Minibinder designs against an insect cyclin-dependent kinase regulatory subunit

A phenylalanine on one of the target's strands lay within reach of both the first and third helices of the starting binder, in a site rich in tyrosine and histidine. The target was the cyclin-dependent kinases regulatory subunit from Neoptera, possibly just one domain of it, and the binder had 83 residues. All structures and binding outcomes here were computed, and none came from an experiment.

Target sequence: MPDTIQYSEKYSDDQYEYRHVILPIELGRKVPKSHLMTESEWRNLGVQQSPGWVHYMMHGPGTCQFFIQ

Starting binder: SSEEFQELLKRFHRAYLKLRPYIAARNYDGVIRMARKILRILDEMERFLKENDIKYKEVELDMVEDTREKMKEIMEEAREAMQ

Here is the predicted structure of the unmutated complex.
């Protein structure tokens, strides 16, 4: 388990770019389970990426979060 | 290689993006078909992770297992709705 937020490389197809981040356990516990995060919410967790990335998949454990743009 | 795992991830994402409109449209047959496809992709991802030395593979394996459980739940709910 990482001590800091880990960012995957970006990968893409004809329609979208994708990326996922791996969160330390303590941050993963703070991920909302009831809704997809807004930009403000994931920035408040400490995720640092350009505007336009959209959290698009709910994930229970919270330690692996997927973004699309 | 990481490129190989990225291709599996893209296949997963594309299938997941197709699943969501089937759910919204209450197309239960489509939901079951796409969830089965996602389960097969998750099996490929699991095999890849177990056979390769991927950084933080335990996190990736946990994500695969969580997603598998959700797909099985979605399929069961769709089957019940069709009755």

Each design was compared with the parent sequence, meaning the best one up to that point. Residues belong to the binder unless marked as the target's.

Design 1. H13A/I41V/E51R. His13, on helix 1, had hydrogen-bonded to target Tyr11 and Tyr56 and touched target Tyr18 and Phe66; the two helix 2 positions made no lasting contact. The design was predicted to bind more tightly and became the parent sequence. Ala13 still met target Tyr18 and Tyr56. A small, helix-favoring residue may fit better among these rings, though its effect was not isolated.

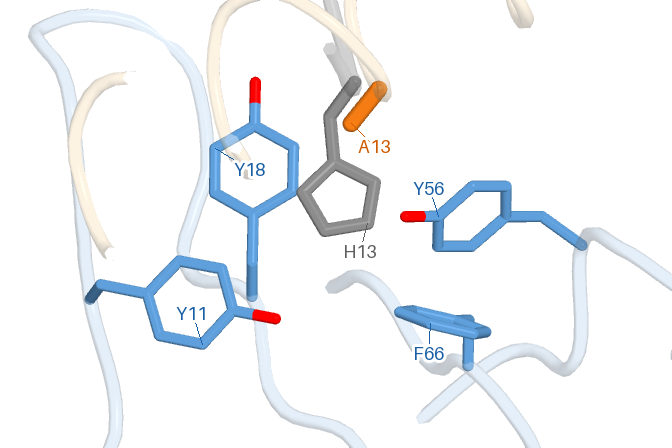
H13A beside target Tyr11, Tyr18, Tyr56 and Phe66, with the old side chain gray, the new one orange and target residues blue. Throughout, dashed lines are the polar contacts of just the one model drawn; the text follows the consensus of the predictions, so the two can differ.

Design 2. R14M/E60D/M63Q. Arg14 had formed a salt bridge with target Asp13. On helix 3, Glu60 had hydrogen-bonded to target His20, and Met63 had rested against target Met57, His59, Cys64 and Phe66. The calculation strongly disfavored the design and found no reliable binding arrangement. Lost charge pairing, a shorter acid and a polar amide in a greasy patch could each have contributed.

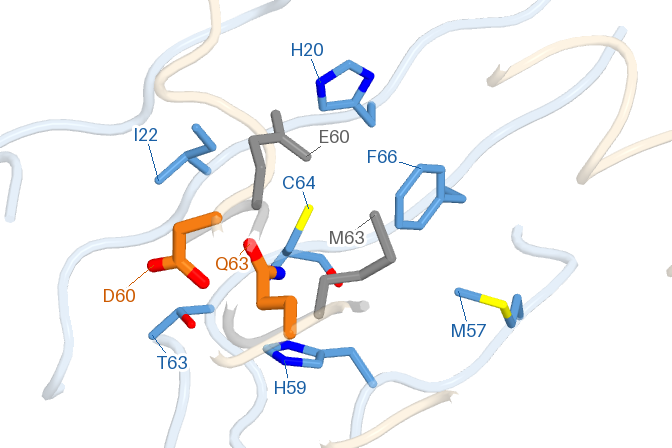
M63Q and E60D overlaid on the earlier complex, near target His20, Met57, Cys64 and Phe66.

Design 3. L9H/F12Y/M63R. Leu9 had touched target Tyr11, Phe12 target Met57, and Met63 the patch around target Phe66. Predicted binding was much weaker. His9 added target His20 and Phe66, and Tyr12 hydrogen-bonded to target His59, but Arg63 lost target Met57. Partly burying polar and charged groups probably cost more than the new contacts returned.

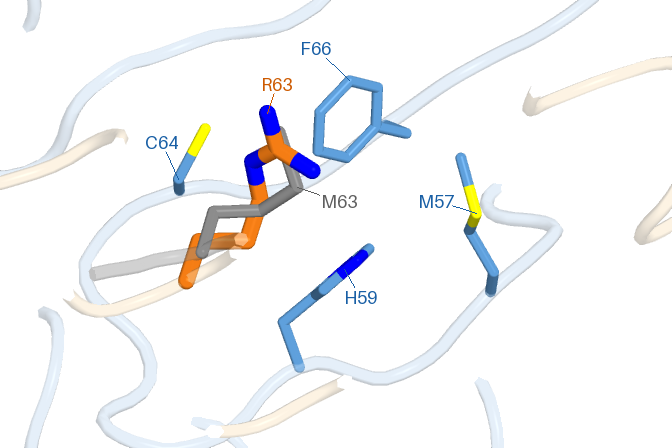
M63R with target Met57, His59, Cys64 and Phe66.

Design 4. A13V/D62M. Ala13 had sat against target Tyr18 and Tyr56, while Asp62 hydrogen-bonded to target His59. This pair was heavily disfavored. Val13 kept the same neighbors, but Met62 only grazed the target, and several other contacts disappeared. The branched valine may have wedged the helix outward.

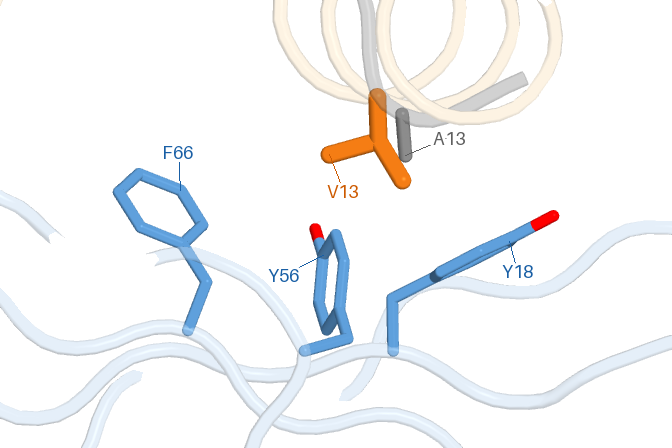
A13V among target Tyr18, Tyr56 and Phe66.

Design 5. L9A/F12Y/R20L. Leu9 and Phe12 had met target Tyr11 and Met57 respectively, and Arg20 had brushed target Leu36 and Tyr56. The design was predicted to bind much more weakly. No dependable complex emerged, leaving the cause uncertain, although alanine offers little of leucine's hydrophobic surface.

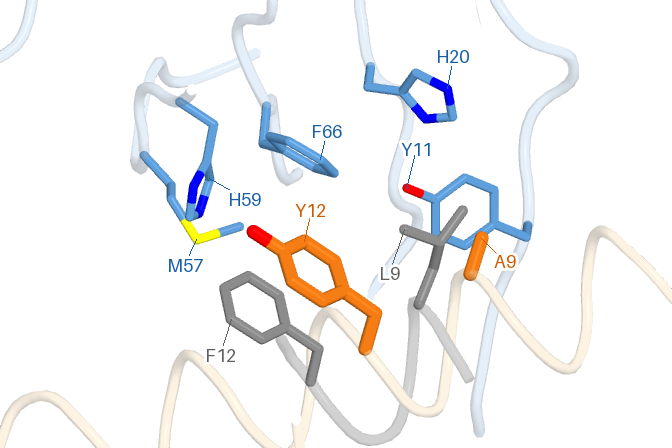
F12Y and L9A near target Tyr11, Met57, His59 and Phe66.

Design 6. K10Q/R14N/K70S. Lys10 had lain along target Tyr11, Ser12 and Tyr18, Arg14 had paired with target Asp13, and Lys70 had hydrogen-bonded to the backbone of target Met58. Predicted binding was essentially unchanged, and the parent sequence stayed. Gln10 kept target Tyr11 and Ser12, Asn14 hydrogen-bonded to target Asp13, and Ser70 lost contact. These positive charges therefore seemed dispensable.

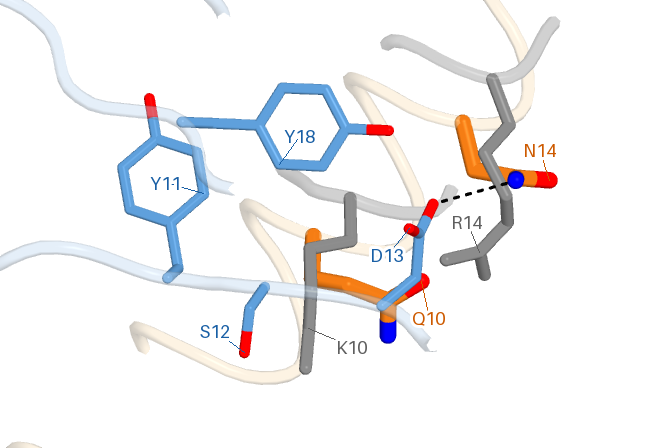
K10Q and R14N beside target Tyr11, Ser12, Asp13 and Tyr18.

Design 7. K10F/V59W. Lys10 had hydrogen-bonded to the backbone of target Ser12, and Val59 had nestled against target Met1, Ile22 and Thr63. The calculation sharply disfavored the design and could not place it with confidence. Either large ring might have exceeded the available room.

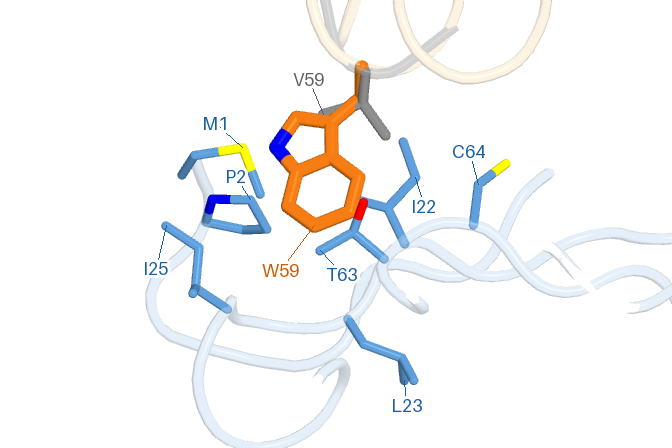
V59W overlaid on the earlier complex, near target Met1, Ile22 and Thr63.

Design 8. K10D/Y16I. Lys10 had bordered target Ser12 and Tyr18, and Tyr16 had leaned on target Tyr56 and Met57. Much weaker binding was predicted, with no trustworthy arrangement. Asp10 may have been repelled by target Asp13, while isoleucine at 16 lacked a broad aromatic face.

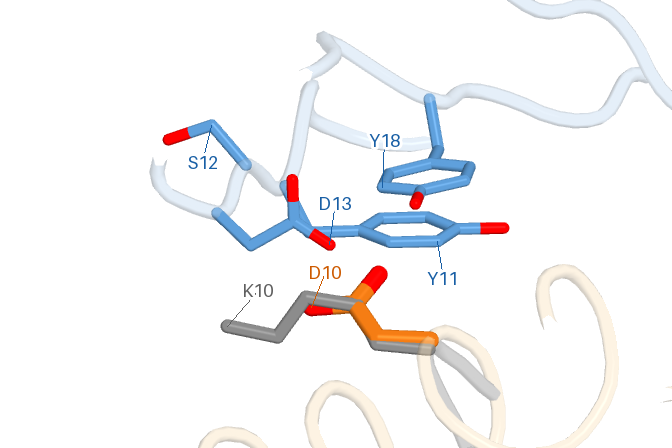
K10D overlaid on the earlier complex, beside target Tyr11, Ser12, Asp13 and Tyr18.

Design 9. K10I/D66H. Lys10 had run past target Tyr11, Ser12 and Tyr18; Asp66 had touched target His59 and Pro61 and hydrogen-bonded to the backbone of target Gly60. The calculation favored this design, which became the parent sequence. Both new residues gave up backbone hydrogen bonds but kept their neighbors, and Ile10 added target Asp13. Compact hydrophobic packing against the tyrosines plausibly helped.

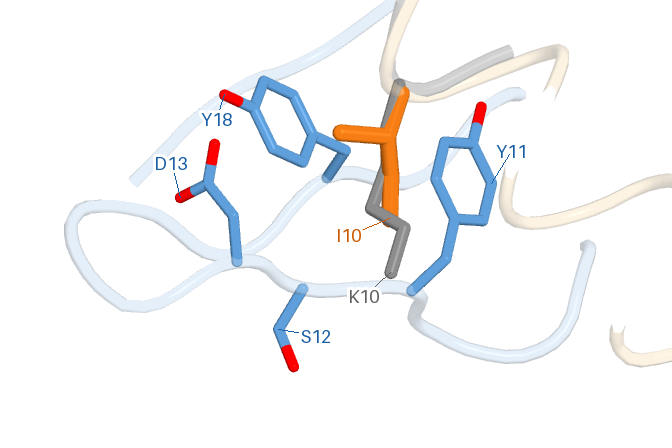
K10I with target Tyr11, Ser12, Asp13 and Tyr18.

Design 10. Q6F/L9R. Gln6 and Leu9 had both touched target Tyr11, and Leu9 now also met target His20. The design was predicted to bind more weakly. Phe6 added target Glu9, while Arg9 traded target His20 for target Phe66. A charge probably suited this aromatic surface less well than leucine.

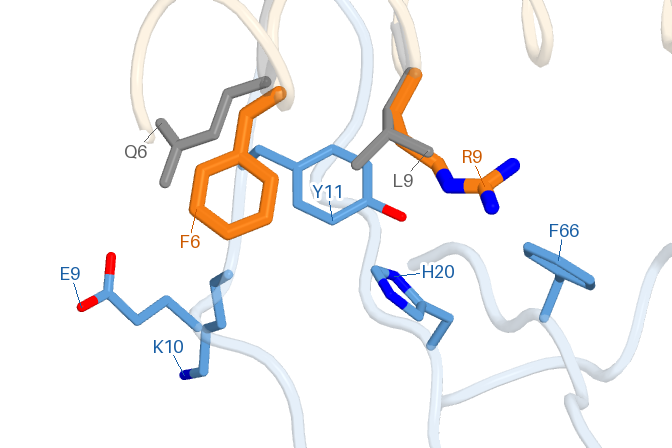
Q6F and L9R near target Glu9, Tyr11, His20 and Phe66.

Design 11. I10V/H66D. Ile10 had contacted target Tyr11, Ser12, Asp13 and Tyr18, and His66 target His59 and Pro61. The calculation showed no clear preference, so the parent sequence stood. Val10 kept all of isoleucine's neighbors, and Asp66 regained its backbone hydrogen bond. This suggested that design 9 owed its gain mainly to position 10.

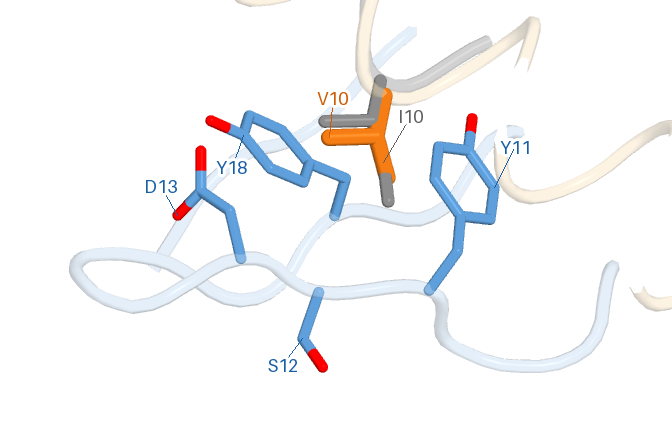
I10V with target Tyr11, Ser12, Asp13 and Tyr18.

Design 12. Q6M/Y16M/M63Y. Gln6 had met target Tyr11, Tyr16 target Tyr56 and Met57, and Met63 target His59, Cys64 and Phe66. Predicted binding fell steeply, and no credible complex formed. Losing the ring at 16 or burying a hydroxyl at 63 might explain it.

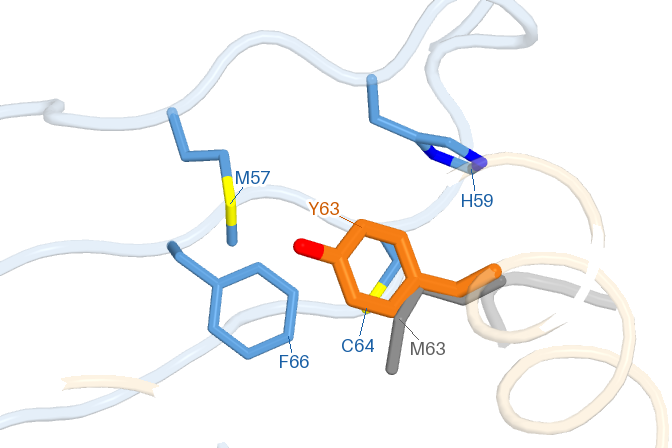
M63Y near target Met57, His59, Cys64 and Phe66.

Design 13. R14I/Y56A. Arg14 had paired with target Asp13, and the binder's loop residue Tyr56 had covered target Pro2, Gln6 and Ile22. The design was strongly disfavored. The binder settled differently, with Ile14 against target Tyr16 and Ala56 out of contact. Since Asn14 had been tolerated, losing the loop tyrosine was the likelier cause.

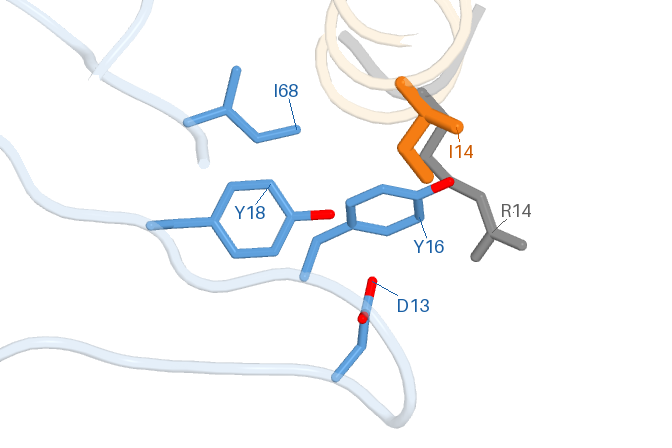
R14I near target Asp13, Tyr16 and Tyr18, with the old binder overlaid on the new arrangement.

Design 14. I10L/V59Y. Ile10 had spanned target Tyr11 to Asp13 and reached target Tyr18; Val59 had touched target Met1 and Ile22. Binding was predicted to be far weaker. Leu10 lost target Tyr11, and Tyr59 extended to target Pro2. As in design 7, a ring at 59 may have been too bulky, but position 10 changed both times.

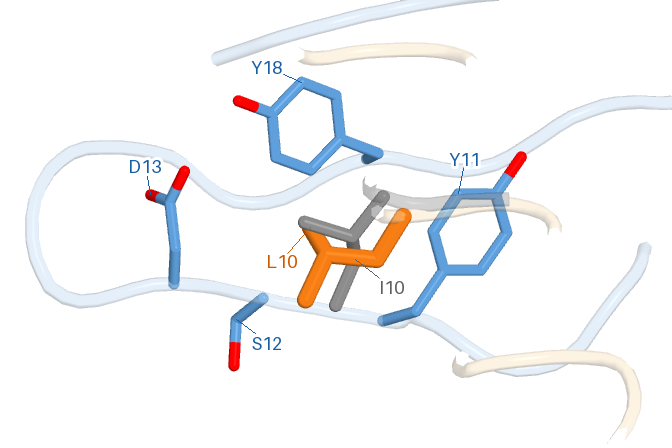
I10L beside target Tyr11, Ser12, Asp13 and Tyr18.

Design 15. F12V/M63I. Phe12 had rested on target Met57, and Met63 on target His59, Cys64 and Phe66. The calculation disfavored the pair. Ile63 retained its partners, whereas Val12 no longer reached the target, pointing to the shortened side chain at 12.

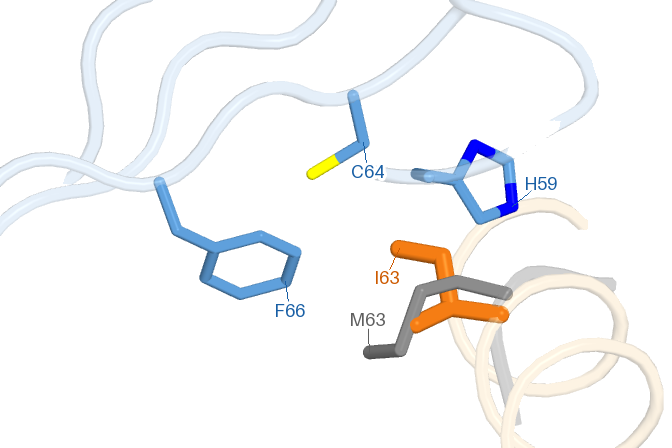
M63I with target His59, Cys64 and Phe66.

Design 16. Y16F/Y56E. The binder's Tyr16 had lain against target Tyr56 and Met57, and its Tyr56 against target Pro2, Gln6 and Ile22. The design was predicted to bind much more weakly. Phe16 preserved its packing, but Glu56 only skimmed target Gln6. This again implicated the loop's aromatic ring.

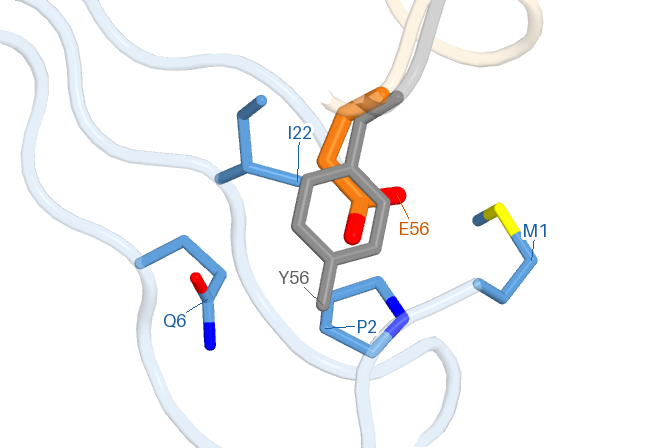
Y56E near target Met1, Pro2, Gln6 and Ile22.

Design 17. L9V/I10T. Leu9 had touched target Tyr11 and His20, and Ile10 target Tyr11, Ser12, Asp13 and Tyr18. These substitutions were markedly disfavored. Val9 kept only target Tyr11, and Thr10 only target Asp13. Together they probably left too little hydrophobic surface against the target's rings.

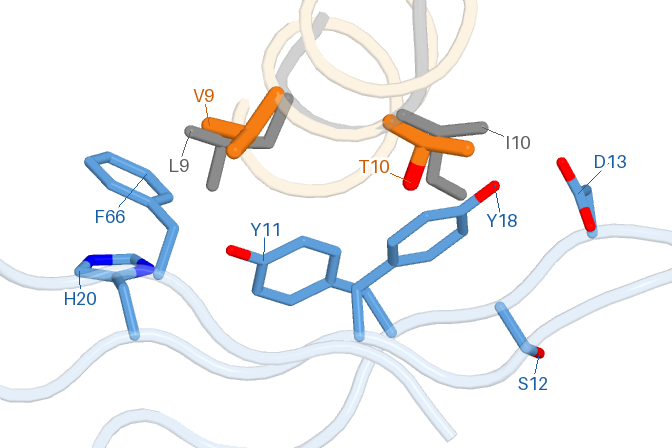
I10T and L9V near target Tyr11, Asp13, Tyr18 and His20.

Design 18. E60Y/M63F. Glu60 had hydrogen-bonded to target His20, and Met63 had met target His59, Cys64 and Phe66. The design was predicted to bind much more tightly and became the parent sequence. Tyr60 kept the hydrogen bond while packing against target His20, Ile22 and Cys64, and Phe63 contacted target Met57, Pro61 and Phe66. Tyr16 also gained hydrogen bonds to target His59 and the backbone of target Met58. The new rings likely filled this surface more completely, though neither was tested alone.

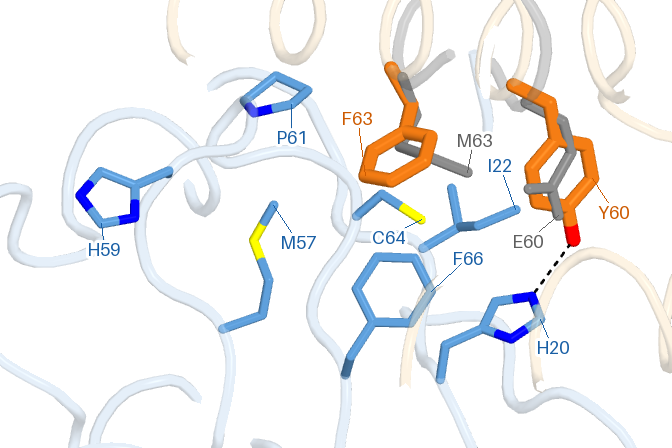
M63F and E60Y with target His20, Ile22, Met57, Pro61, Cys64 and Phe66.

Design 19. I10V/F12I. Ile10 had lain along target Tyr11, Ser12, Asp13 and Tyr18, and Phe12 on target Met57. Weaker binding was predicted. Val10 lost target Ser12, Ile12 scarcely reached target Met57, and Tyr16 let go of target His59. Valine at 10 had been tolerated before, making position 12 the likelier cause.

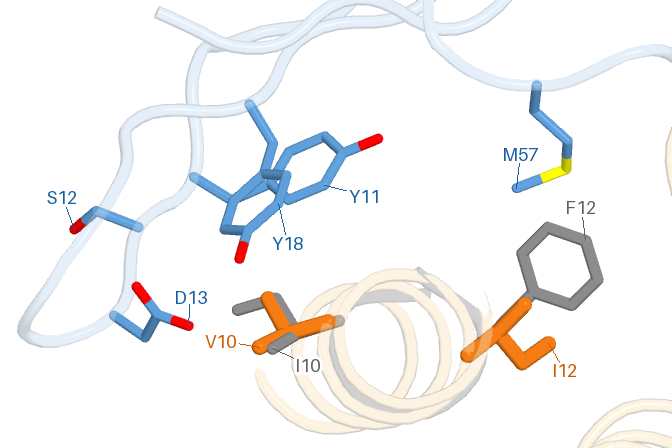
I10V and F12I beside target Tyr11, Ser12, Tyr18 and Met57.

Design 18 was the best overall, with a confidently modelled interface and much tighter predicted binding than the starting binder. It carried K10I/H13A/I41V/E51R/E60Y/M63F/D66H.

Final binder: SSEEFQELLIRFARAYLKLRPYIAARNYDGVIRMARKILRVLDEMERFLKRNDIKYKEVYLDFVEHTREKMKEIMEEAREAMQ

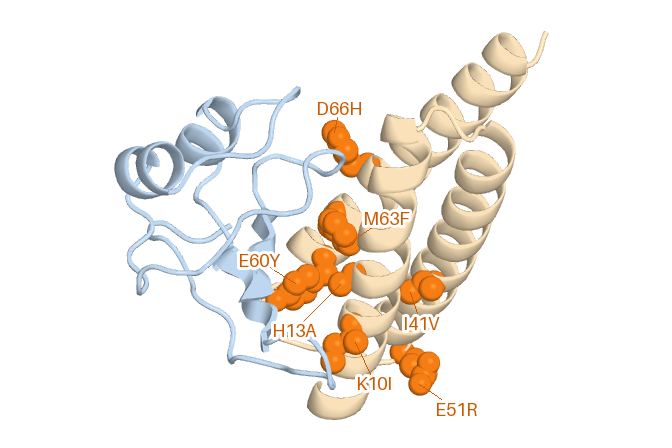
The final complex, with the target pale blue, the binder pale orange and side chains that differ from the start as orange spheres.

For this target, the predictions favored a largely hydrophobic, aromatic face, although every substitution was judged in combination with others. On helix 1 they favored leucine at 9 and isoleucine or valine at 10 against target Tyr11, phenylalanine at 12 on target Met57, alanine at 13, and tyrosine at 16 beside target Tyr56. In the loop they favored tyrosine at 56, over target Pro2 and Ile22. On helix 3 they favored a small valine at 59, tyrosine at 60 against target His20, and phenylalanine at 63 against target Phe66. Positions 14, 66 and 70 accepted other polar residues. The calculations argued against polar or charged groups at 9 and 63, shorter side chains at 12, added bulk at 13 and 59, and removing the rings at 16 and 56.